The binder covers a surface of the target, a cupin type-2 domain-containing protein from Actinomycetota, where strands bearing methionine and aromatic side chains meet several loops and the C-terminal tail.

Target sequence: MKIKKKSELNPIIMNDGEVSGIKFFPMITEKDGAPNFAMRLFEIEPHGHTPKHTHPWEHEVVILSGSGYVLKVEEKIAIEKDDFILVPPEMLHQFIAGENGMNMVCVVPNEGQPK

Starting minibinder, 81 residues: DVELVIEFERLVYRFFREYERFRDEHGDPSREEVVRFIERFVERHVPRVEPAVARRFRRLARRLAEDPSLMEREMLLFFLA

The predicted pose of the binder on its target:
Amino acid sequence: MKIKKKSELNPIIMNDGEVSGIKFFPMITEKDGAPNFAMRLFEIEPHGHTPKHTHPWEHEVVILSGSGYVLKVEEKIAIEKDDFILVPPEMLHQFIAGENGMNMVCVVPNEGQPK
Amino acid sequence: DVELVIEFERLVYRFFREYERFRDEHGDPSREEVVRFIERFVERHVPRVEPAVARRFRRLARRLAEDPSLMEREMLLFFLA
Repeated sequence: MKIKKKSELNPIIMNDGEVSGIKFFPMITEKDGAPNFAMRLFEIEPHGHTPKHTHPWEHEVVILSGSGYVLKVEEKIAIEKDDFILVPPEMLHQFIAGENGMNMVCVVPNEGQPK
Repeated sequence: DVELVIEFERLVYRFFREYERFRDEHGDPSREEVVRFIERFVERHVPRVEPAVARRFRRLARRLAEDPSLMEREMLLFFLA
């Protein structure tokens, strides 16, 4: 059994190029012995955003705190704490934090993680 | 144009998966070995895609060949949410 505490992890800071204001925590991954899925935490600063992209795997996302938007192709859809989002494979998407930031957990299959 | 974006991102996904295999086989490859990997990938795959996708991918490949230390960061960006 593995219990991971956020306070014991150093985030990967992503704040240039195609992203802004991202703290990325790969909380539970295949390296921890998870054979199928990776659980990642994103802390997104006010007005921060993830890449606008597609890929051949899905995201399963829950918003833990704050609010913002998910971009579905060209449409911004408002999201907030306790919202659950499925981004299907090959859908153009981007997560954008509102004025107070947004924290989210994102689950992907292991093919959606670098080795 | 969403179809061109999808084609580009699929090529980038293939690129990073092949890079990971290359990296595992070579055990911490030199800068020059990484540049050769990039050049071979471009030669093999880029002529087969739409011209706009080819131009965009060549820009990425040129940046990575000029500074192979960026490979891990670009890969992390690709695999974000």

The binder's helix 1 runs from target Thr54 and Glu90 to the tail at Lys115, while helix 4 and the closing loop lie against target Met14, Phe24, Phe42 and Trp57. All structures and binding changes here are computed, not measured. Each candidate is built on and compared with the template, the best design so far, and its substitutions carry forward only if it replaces that template.

## Candidate 1: R10N+E20Q

Binder Arg10 forms a salt bridge with target Glu90, and binder Glu20 hydrogen-bonds to the backbone of target Lys115. With R10N+E20Q in place, the binder is predicted to underperform the template. Gln20 keeps the backbone bond, but Asn10 only grazes target Pro56, so the lost charge pair is the likeliest cost.

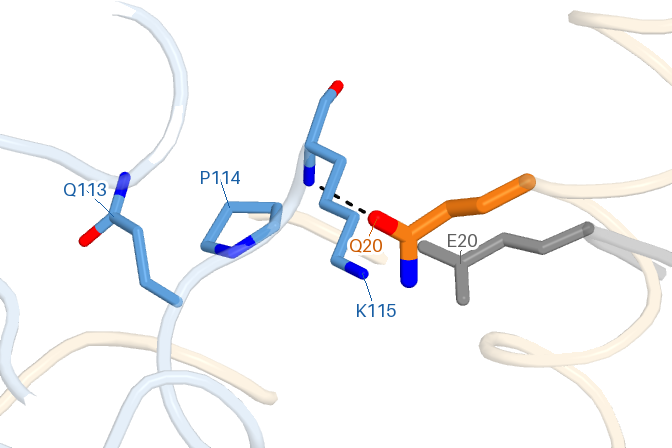
E20Q beside target Gln113, Pro114 and Lys115, with the old side chain gray, the new one orange and target residues blue. Only one of the repeated predictions is pictured each time, with dashes for its possible hydrogen bonds; the discussion ignores those that don't recur across predictions.

## Candidate 2: E9D+R17E+L80V

Binder Glu9 touches target Thr54, Arg17 bonds to the target backbone at Glu111 and Gln113, and Leu80 sits in a pocket of target Met14, Phe24, Phe42 and Pro51. E9D+R17E+L80V is likely a setback for modelled binding. Asp9 gains hydrogen bonds to Thr54, but Glu17 has no stable partner and Val80 misses Phe24. Those losses probably outweigh the gain.

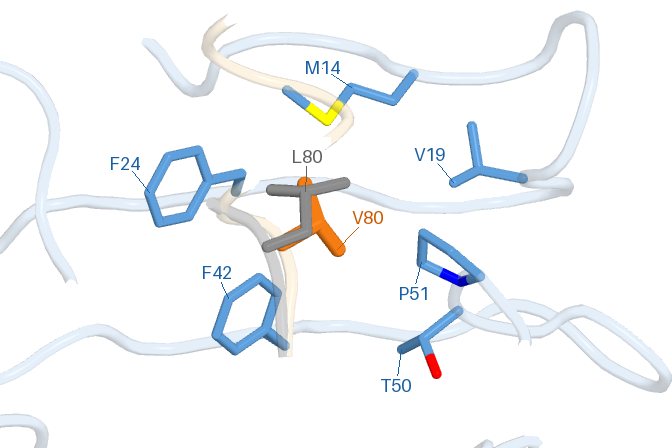
L80V among target Met14, Phe24, Phe42 and Pro51.

## Candidate 3: Y13E+R73P

Binder Tyr13 rests on target Pro56 and Trp57, while Arg73 touches target Met14 and pairs with Asp16. In the template, Y13E+R73P seems strongly unfavorable to predicted binding. The variant cannot be placed reliably, so its contacts are unknown. A charge against nonpolar rings and a proline within helix 4 are both plausible causes.

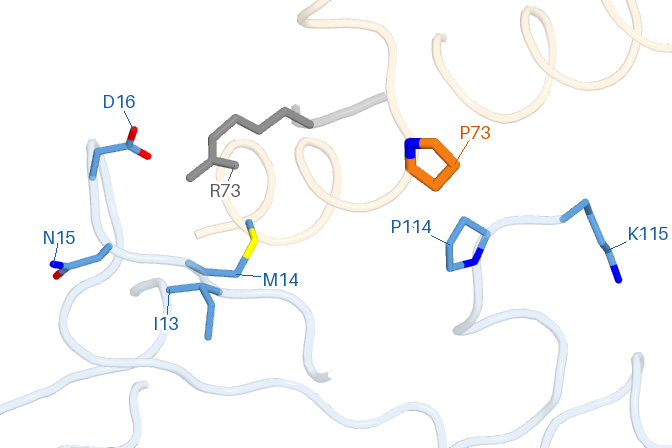
R73P, overlaid on the template's pose, near target Met14, Asn15 and Asp16.

## Candidate 4: E9L+L76Y+L80V

Binder Glu9 meets target Thr54, Leu76 covers target Ile12, Met14 and Phe24, and Leu80 occupies the pocket. With E9L+L76Y+L80V introduced, computed affinity falls sharply. Leu9 touches target His53 and Thr54. Tyr76 gives up target Met14 and Val80 gives up Pro51, each gaining Pro114. Binder Arg17, Glu20 and Arg23 all lose hydrogen bonds to the target's tail, suggesting that altered packing disturbs the wider fit.

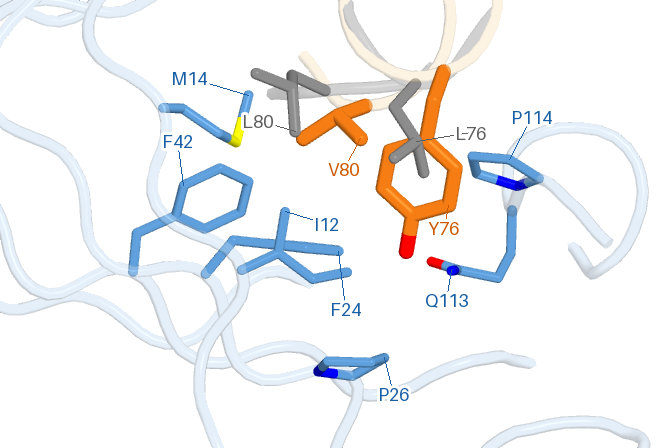
L76Y and L80V with target Ile12, Met14, Phe24, Phe42 and Pro114.

## Candidate 5: V5Q+E9D

Binder Val5 skims target Thr54 and Leu92, and Glu9 leans on the same threonine. The V5Q+E9D variant is predicted to bind more avidly than the template, and replaces it. Gln5 remains peripheral, while Asp9 hydrogen-bonds to both the backbone and side chain of Thr54. Binder Ala81 loses its bond to target Thr50. The shorter acid seems well placed for the threonine, though its effect is not separated from that of V5Q.

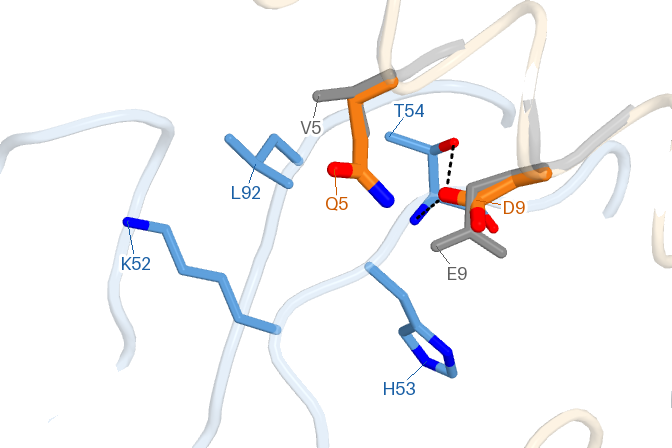
V5Q and E9D beside target Lys52, His53, Thr54 and Leu92.

## Candidate 6: I6Y+L80V

Binder Ile6 contacts target Thr54, and Leu80 sits in the pocket. For I6Y+L80V, the prediction is looser binding than the template's. Tyr6 adds a hydrogen bond to target Glu90 and Val80 keeps leucine's partners, but binder Leu76 loses target Phe24 and binder Phe78 loses target Trp57. Valine may be too short to fill the pocket well.

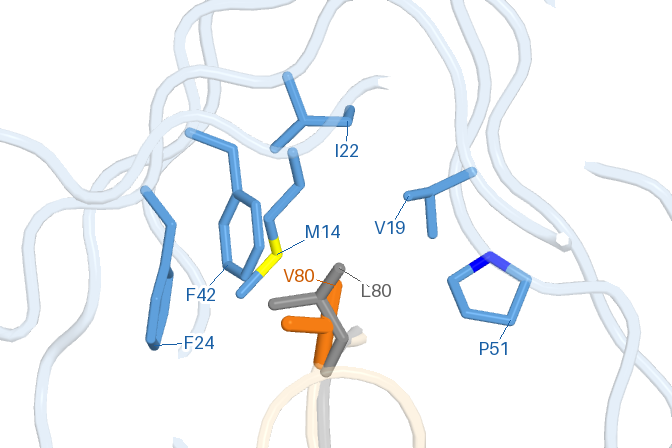
L80V with target Met14, Ile22, Phe24 and Phe42.

## Candidate 7: D9H+R10H+R17K

Binder Asp9, Arg10 and Arg17 hold target Thr54, Glu90 and the tail backbone, respectively. With D9H+R10H+R17K in place, the modelled binder appears to fall far short of the template. His9 loses the bond to Thr54's backbone, His10 trades the salt bridge for a hydrogen bond, and Lys17 reaches target Glu111 but not Gln113. These partial losses may add up.

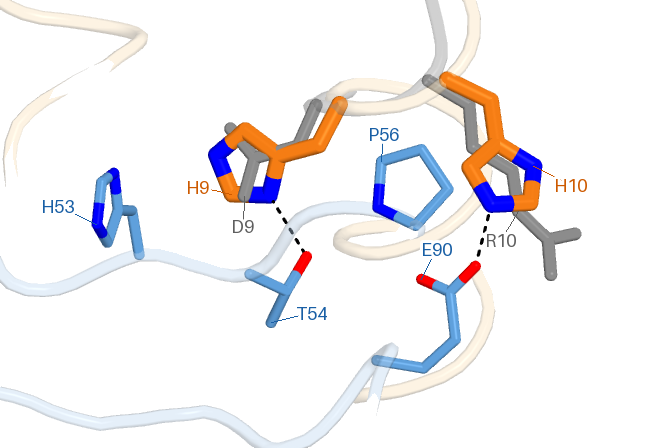
D9H and R10H near target His53, Thr54, Pro56 and Glu90.

## Candidate 8: R73K+F79E

Binder Arg73 pairs with target Asp16. Binder Phe79 lies against target Trp57 and Gly112 through Pro114, with a backbone hydrogen bond to target Arg40. R73K+F79E is likely a major setback for computed affinity. Lys73 preserves the salt bridge, whereas Glu79 loses Gly112, Gln113 and Arg40. Exchanging the aromatic ring for a charge is the more probable cause.

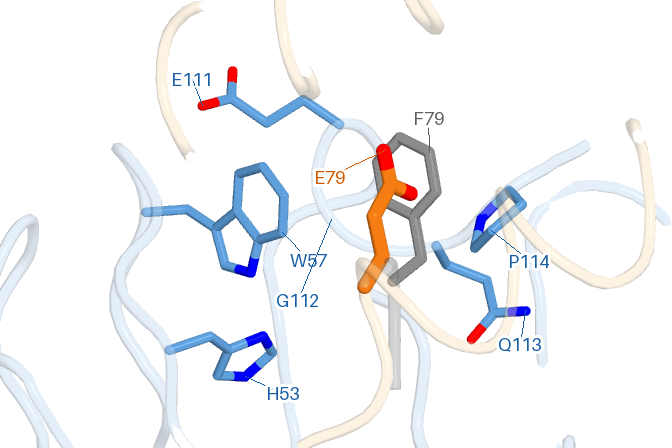
F79E beside target Trp57 and Glu111 through Pro114.

## Candidate 9: E20R+L76N

Binder Glu20 engages target Lys115, and Leu76 covers target Ile12, Met14 and Phe24. It seems that E20R+L76N is highly unfavorable to modelled binding. Arg20 keeps the Lys115 contacts, but Asn76 all but leaves the hydrophobic patch, and binder Arg17 and Phe79 lose their hydrogen bonds to the target. Both reduced nonpolar burial and a positive charge near Lys115 could contribute.

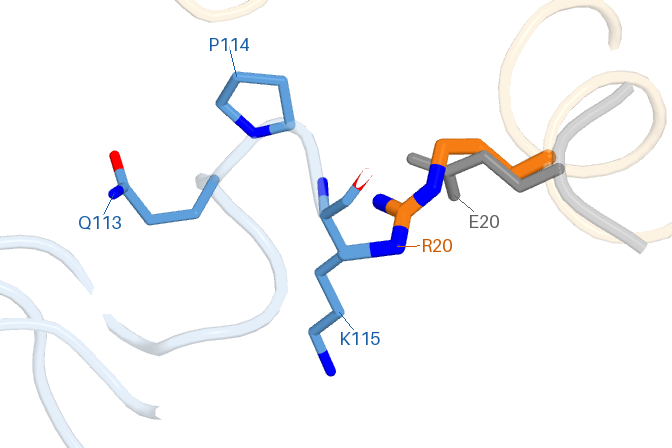
E20R next to target Gln113, Pro114 and Lys115.

## Candidate 10: E20K+R73N

Binder Glu20 bonds to target Lys115, and Arg73 pairs with target Asp16. With E20K+R73N introduced, predicted affinity drops steeply. Lys20 only brushes Lys115, Asn73 makes no lasting contact, and binder Arg17 releases the tail. Weakening two separate polar attachments may explain the size of the drop.

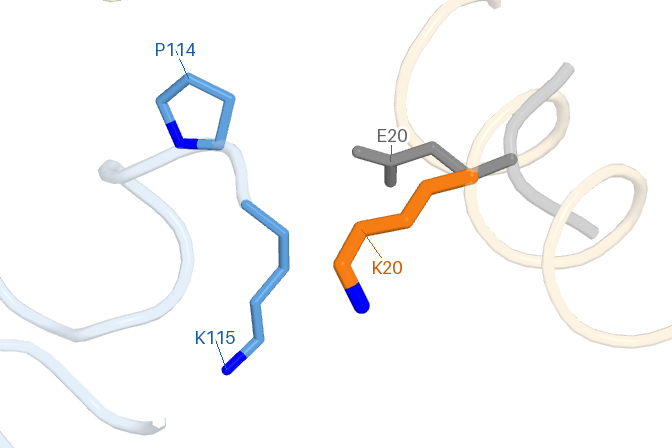
E20K beside target Pro114 and Lys115.

## Candidate 11: I6F+E20K+L77F

Binder Ile6 touches target Thr54, Glu20 holds target Lys115, and Leu77 rests on target Met14 and Val19. The I6F+E20K+L77F variant is expected to bind far less avidly than the template. Both phenylalanines retain the old partners, and Phe6 adds target Glu90. Lys20 shifts to target Gln113 and Pro114, while binder Arg17 again loses its tail bonds. The charge reversal is suspect, although the added bulk may also matter.

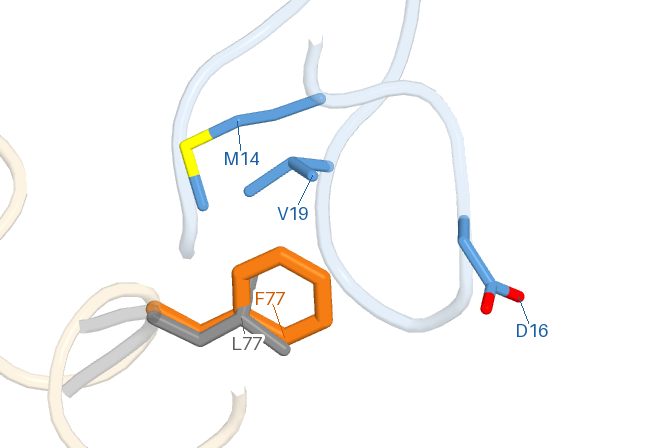
L77F against target Met14, Asp16 and Val19.

## Candidate 12: E20L+F78Y

Binder Glu20 bonds to target Lys115, and Phe78 touches target Trp57. E20L+F78Y comes out with much looser predicted binding than the template. Tyr78 keeps Trp57 and adds a backbone bond to target His53, but Leu20 meets only target Pro114, and binder Arg17 loses its tail bonds. This suggests that Glu20 helps organize the polar contacts along the tail.

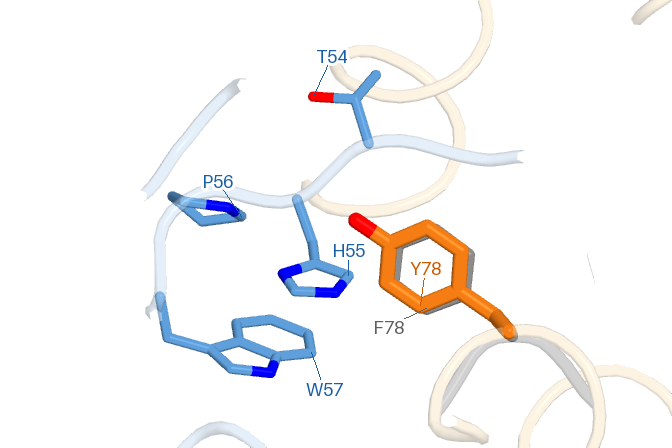
F78Y near target Thr54 through Trp57.

## Candidate 13: D24T+L80F

Binder Asp24 has no persistent target partner, while Leu80 occupies the pocket. With D24T+L80F in place, the binder is predicted to underperform the template. Thr24 stays unengaged. Phe80 adds target Ile22 and a backbone bond to target Arg40, and binder Glu74 comes close to target Asp16. Repulsion between those acids or crowding by the ring is possible, but the contacts give no clear explanation.

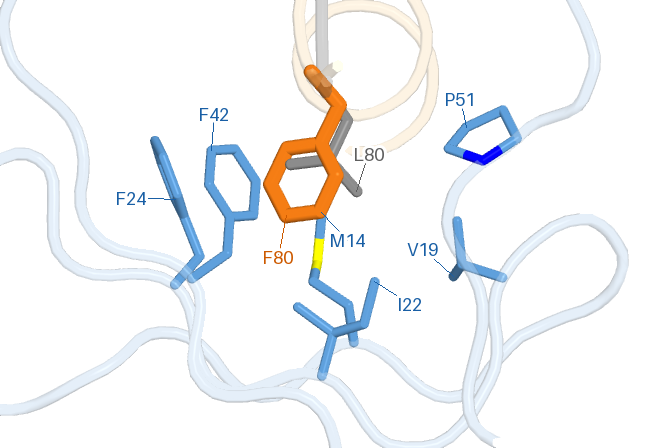
L80F among target Met14, Ile22, Phe24, Phe42 and Pro51.

## Candidate 14: L76Q+F79M

Binder Leu76 covers target Ile12, Met14 and Phe24, and Phe79 contacts the target's Trp57, Arg40 and tail. L76Q+F79M is likely a large setback for predicted binding. Gln76 abandons the patch for target Pro114. Met79 retains the ring's packing partners but loses the Arg40 bond, and binder Phe78 leaves Trp57. As with Asn76, a polar amide seems a poor substitute for leucine.

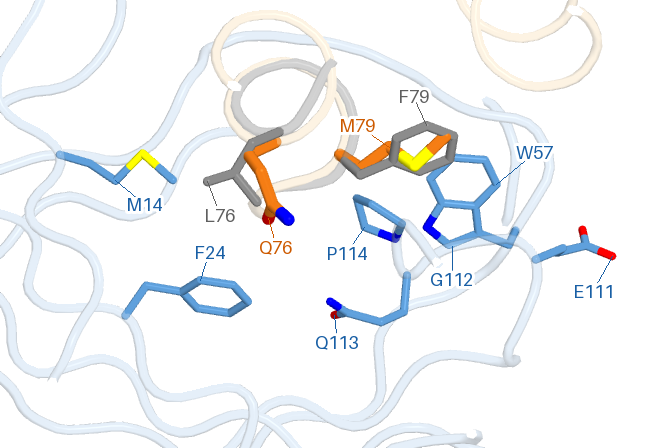
L76Q and F79M with target Met14, Phe24, Trp57 and Pro114.

## Candidate 15: L77Q+L80N

Binder Leu77 lies on target Met14 and Val19, near Leu80 in the pocket. Placed in the template, L77Q+L80N seems very unfavorable to computed binding. Gln77 makes only glancing contacts, Asn80 touches just target Phe24 and Pro114, and binder Leu76 loses Met14 and Phe24. The amides probably loosen the whole hydrophobic cluster, since burying them without hydrogen-bond partners is costly.

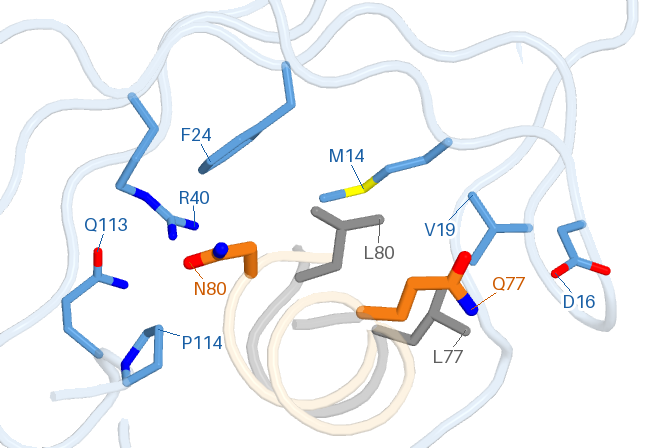
L77Q and L80N near target Met14, Val19, Phe24 and Pro114.

## Candidate 16: Y13L+L77I+L80M

Binder Tyr13 rests on target Pro56 and Trp57, Leu77 on target Met14 and Val19, and Leu80 in the pocket. With Y13L+L77I+L80M introduced, predicted affinity rises, and this candidate becomes the template. Leu13 and Ile77 keep their predecessors' partners. Met80 does too, adding target Ile22 and a backbone bond to target His53, while binder Phe78 trades Trp57 for its own backbone bond to His53. Flexible methionine may fill the pocket more comfortably than phenylalanine, which also reaches Ile22, but no single substitution can be credited.

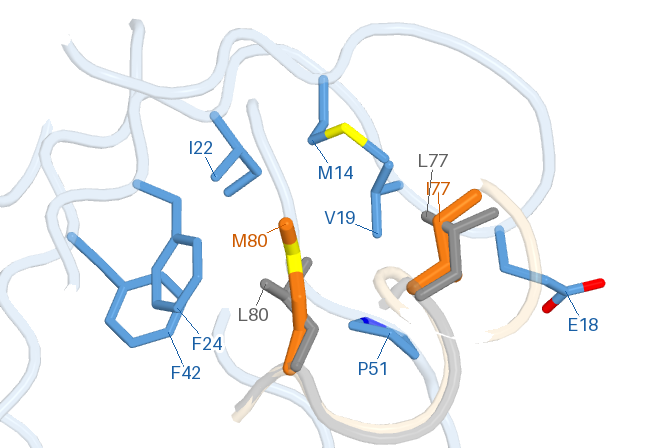
L77I and L80M among target Met14, Val19, Ile22, Phe24 and Phe42.

## Candidate 17: I77V+F79D

Binder Ile77 touches target Met14 and Val19, and Phe79 lies against the target's Trp57 and tail. The I77V+F79D variant is expected to bind far less avidly than the template. Val77 keeps both partners, but Asp79 retains only the backbone bond to target Arg40, and binder Arg17 loses target Gln113. The missing aromatic packing is the likeliest reason.

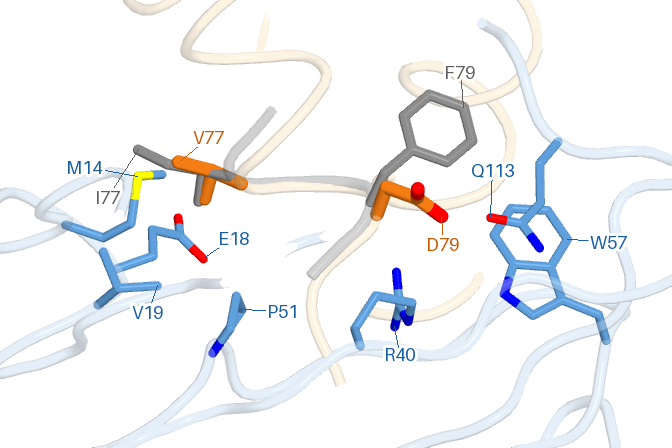
I77V and F79D with target Met14, Val19, Arg40 and Trp57.

## The resulting design

The best design is candidate 16, which carries V5Q+E9D+Y13L+L77I+L80M. It is predicted to bind far better than the starting design, and its interface is modelled with confidence.

Final sequence: DVELQIEFDRLVLRFFREYERFRDEHGDPSREEVVRFIERFVERHVPRVEPAVARRFRRLARRLAEDPSLMEREMLIFFMA

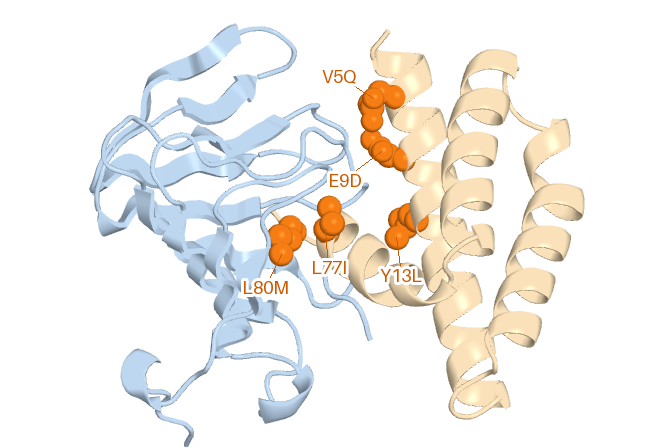
The final complex, with the target pale blue, the binder pale orange and side chains that differ from the start as orange spheres.

## What the predictions favor

Every candidate combines substitutions, so preferences at single positions are inferences. At the binder's C-terminal end, the predictions favor a hydrophobic cluster: leucine at 76 against target Ile12 and Phe24, isoleucine or leucine at 77 against target Met14 and Val19, and phenylalanine at 79 against the target's Trp57 and tail. Position 80 seems to suit a long, flexible, nonpolar side chain such as methionine, reaching target Ile22 beside Phe24 and Phe42.

Along helix 1, they favor well-matched polar groups: aspartate at 9 for target Thr54, arginine at 10 for target Glu90, and Arg17, Glu20 and Arg23 for the backbone of the target's tail. Leucine at 13 suffices to cover target Pro56 and Trp57. On helix 4, a positive charge at 73 maintains the pairing with target Asp16.

The predictions argue against amides at binder positions 76, 77 and 80, acids at 79, valine or phenylalanine at 80, proline at 73, and replacing Arg10, Arg17 or Glu20. They favor keeping the hydrophobic cluster and the hydrogen bonds to the target's tail intact together.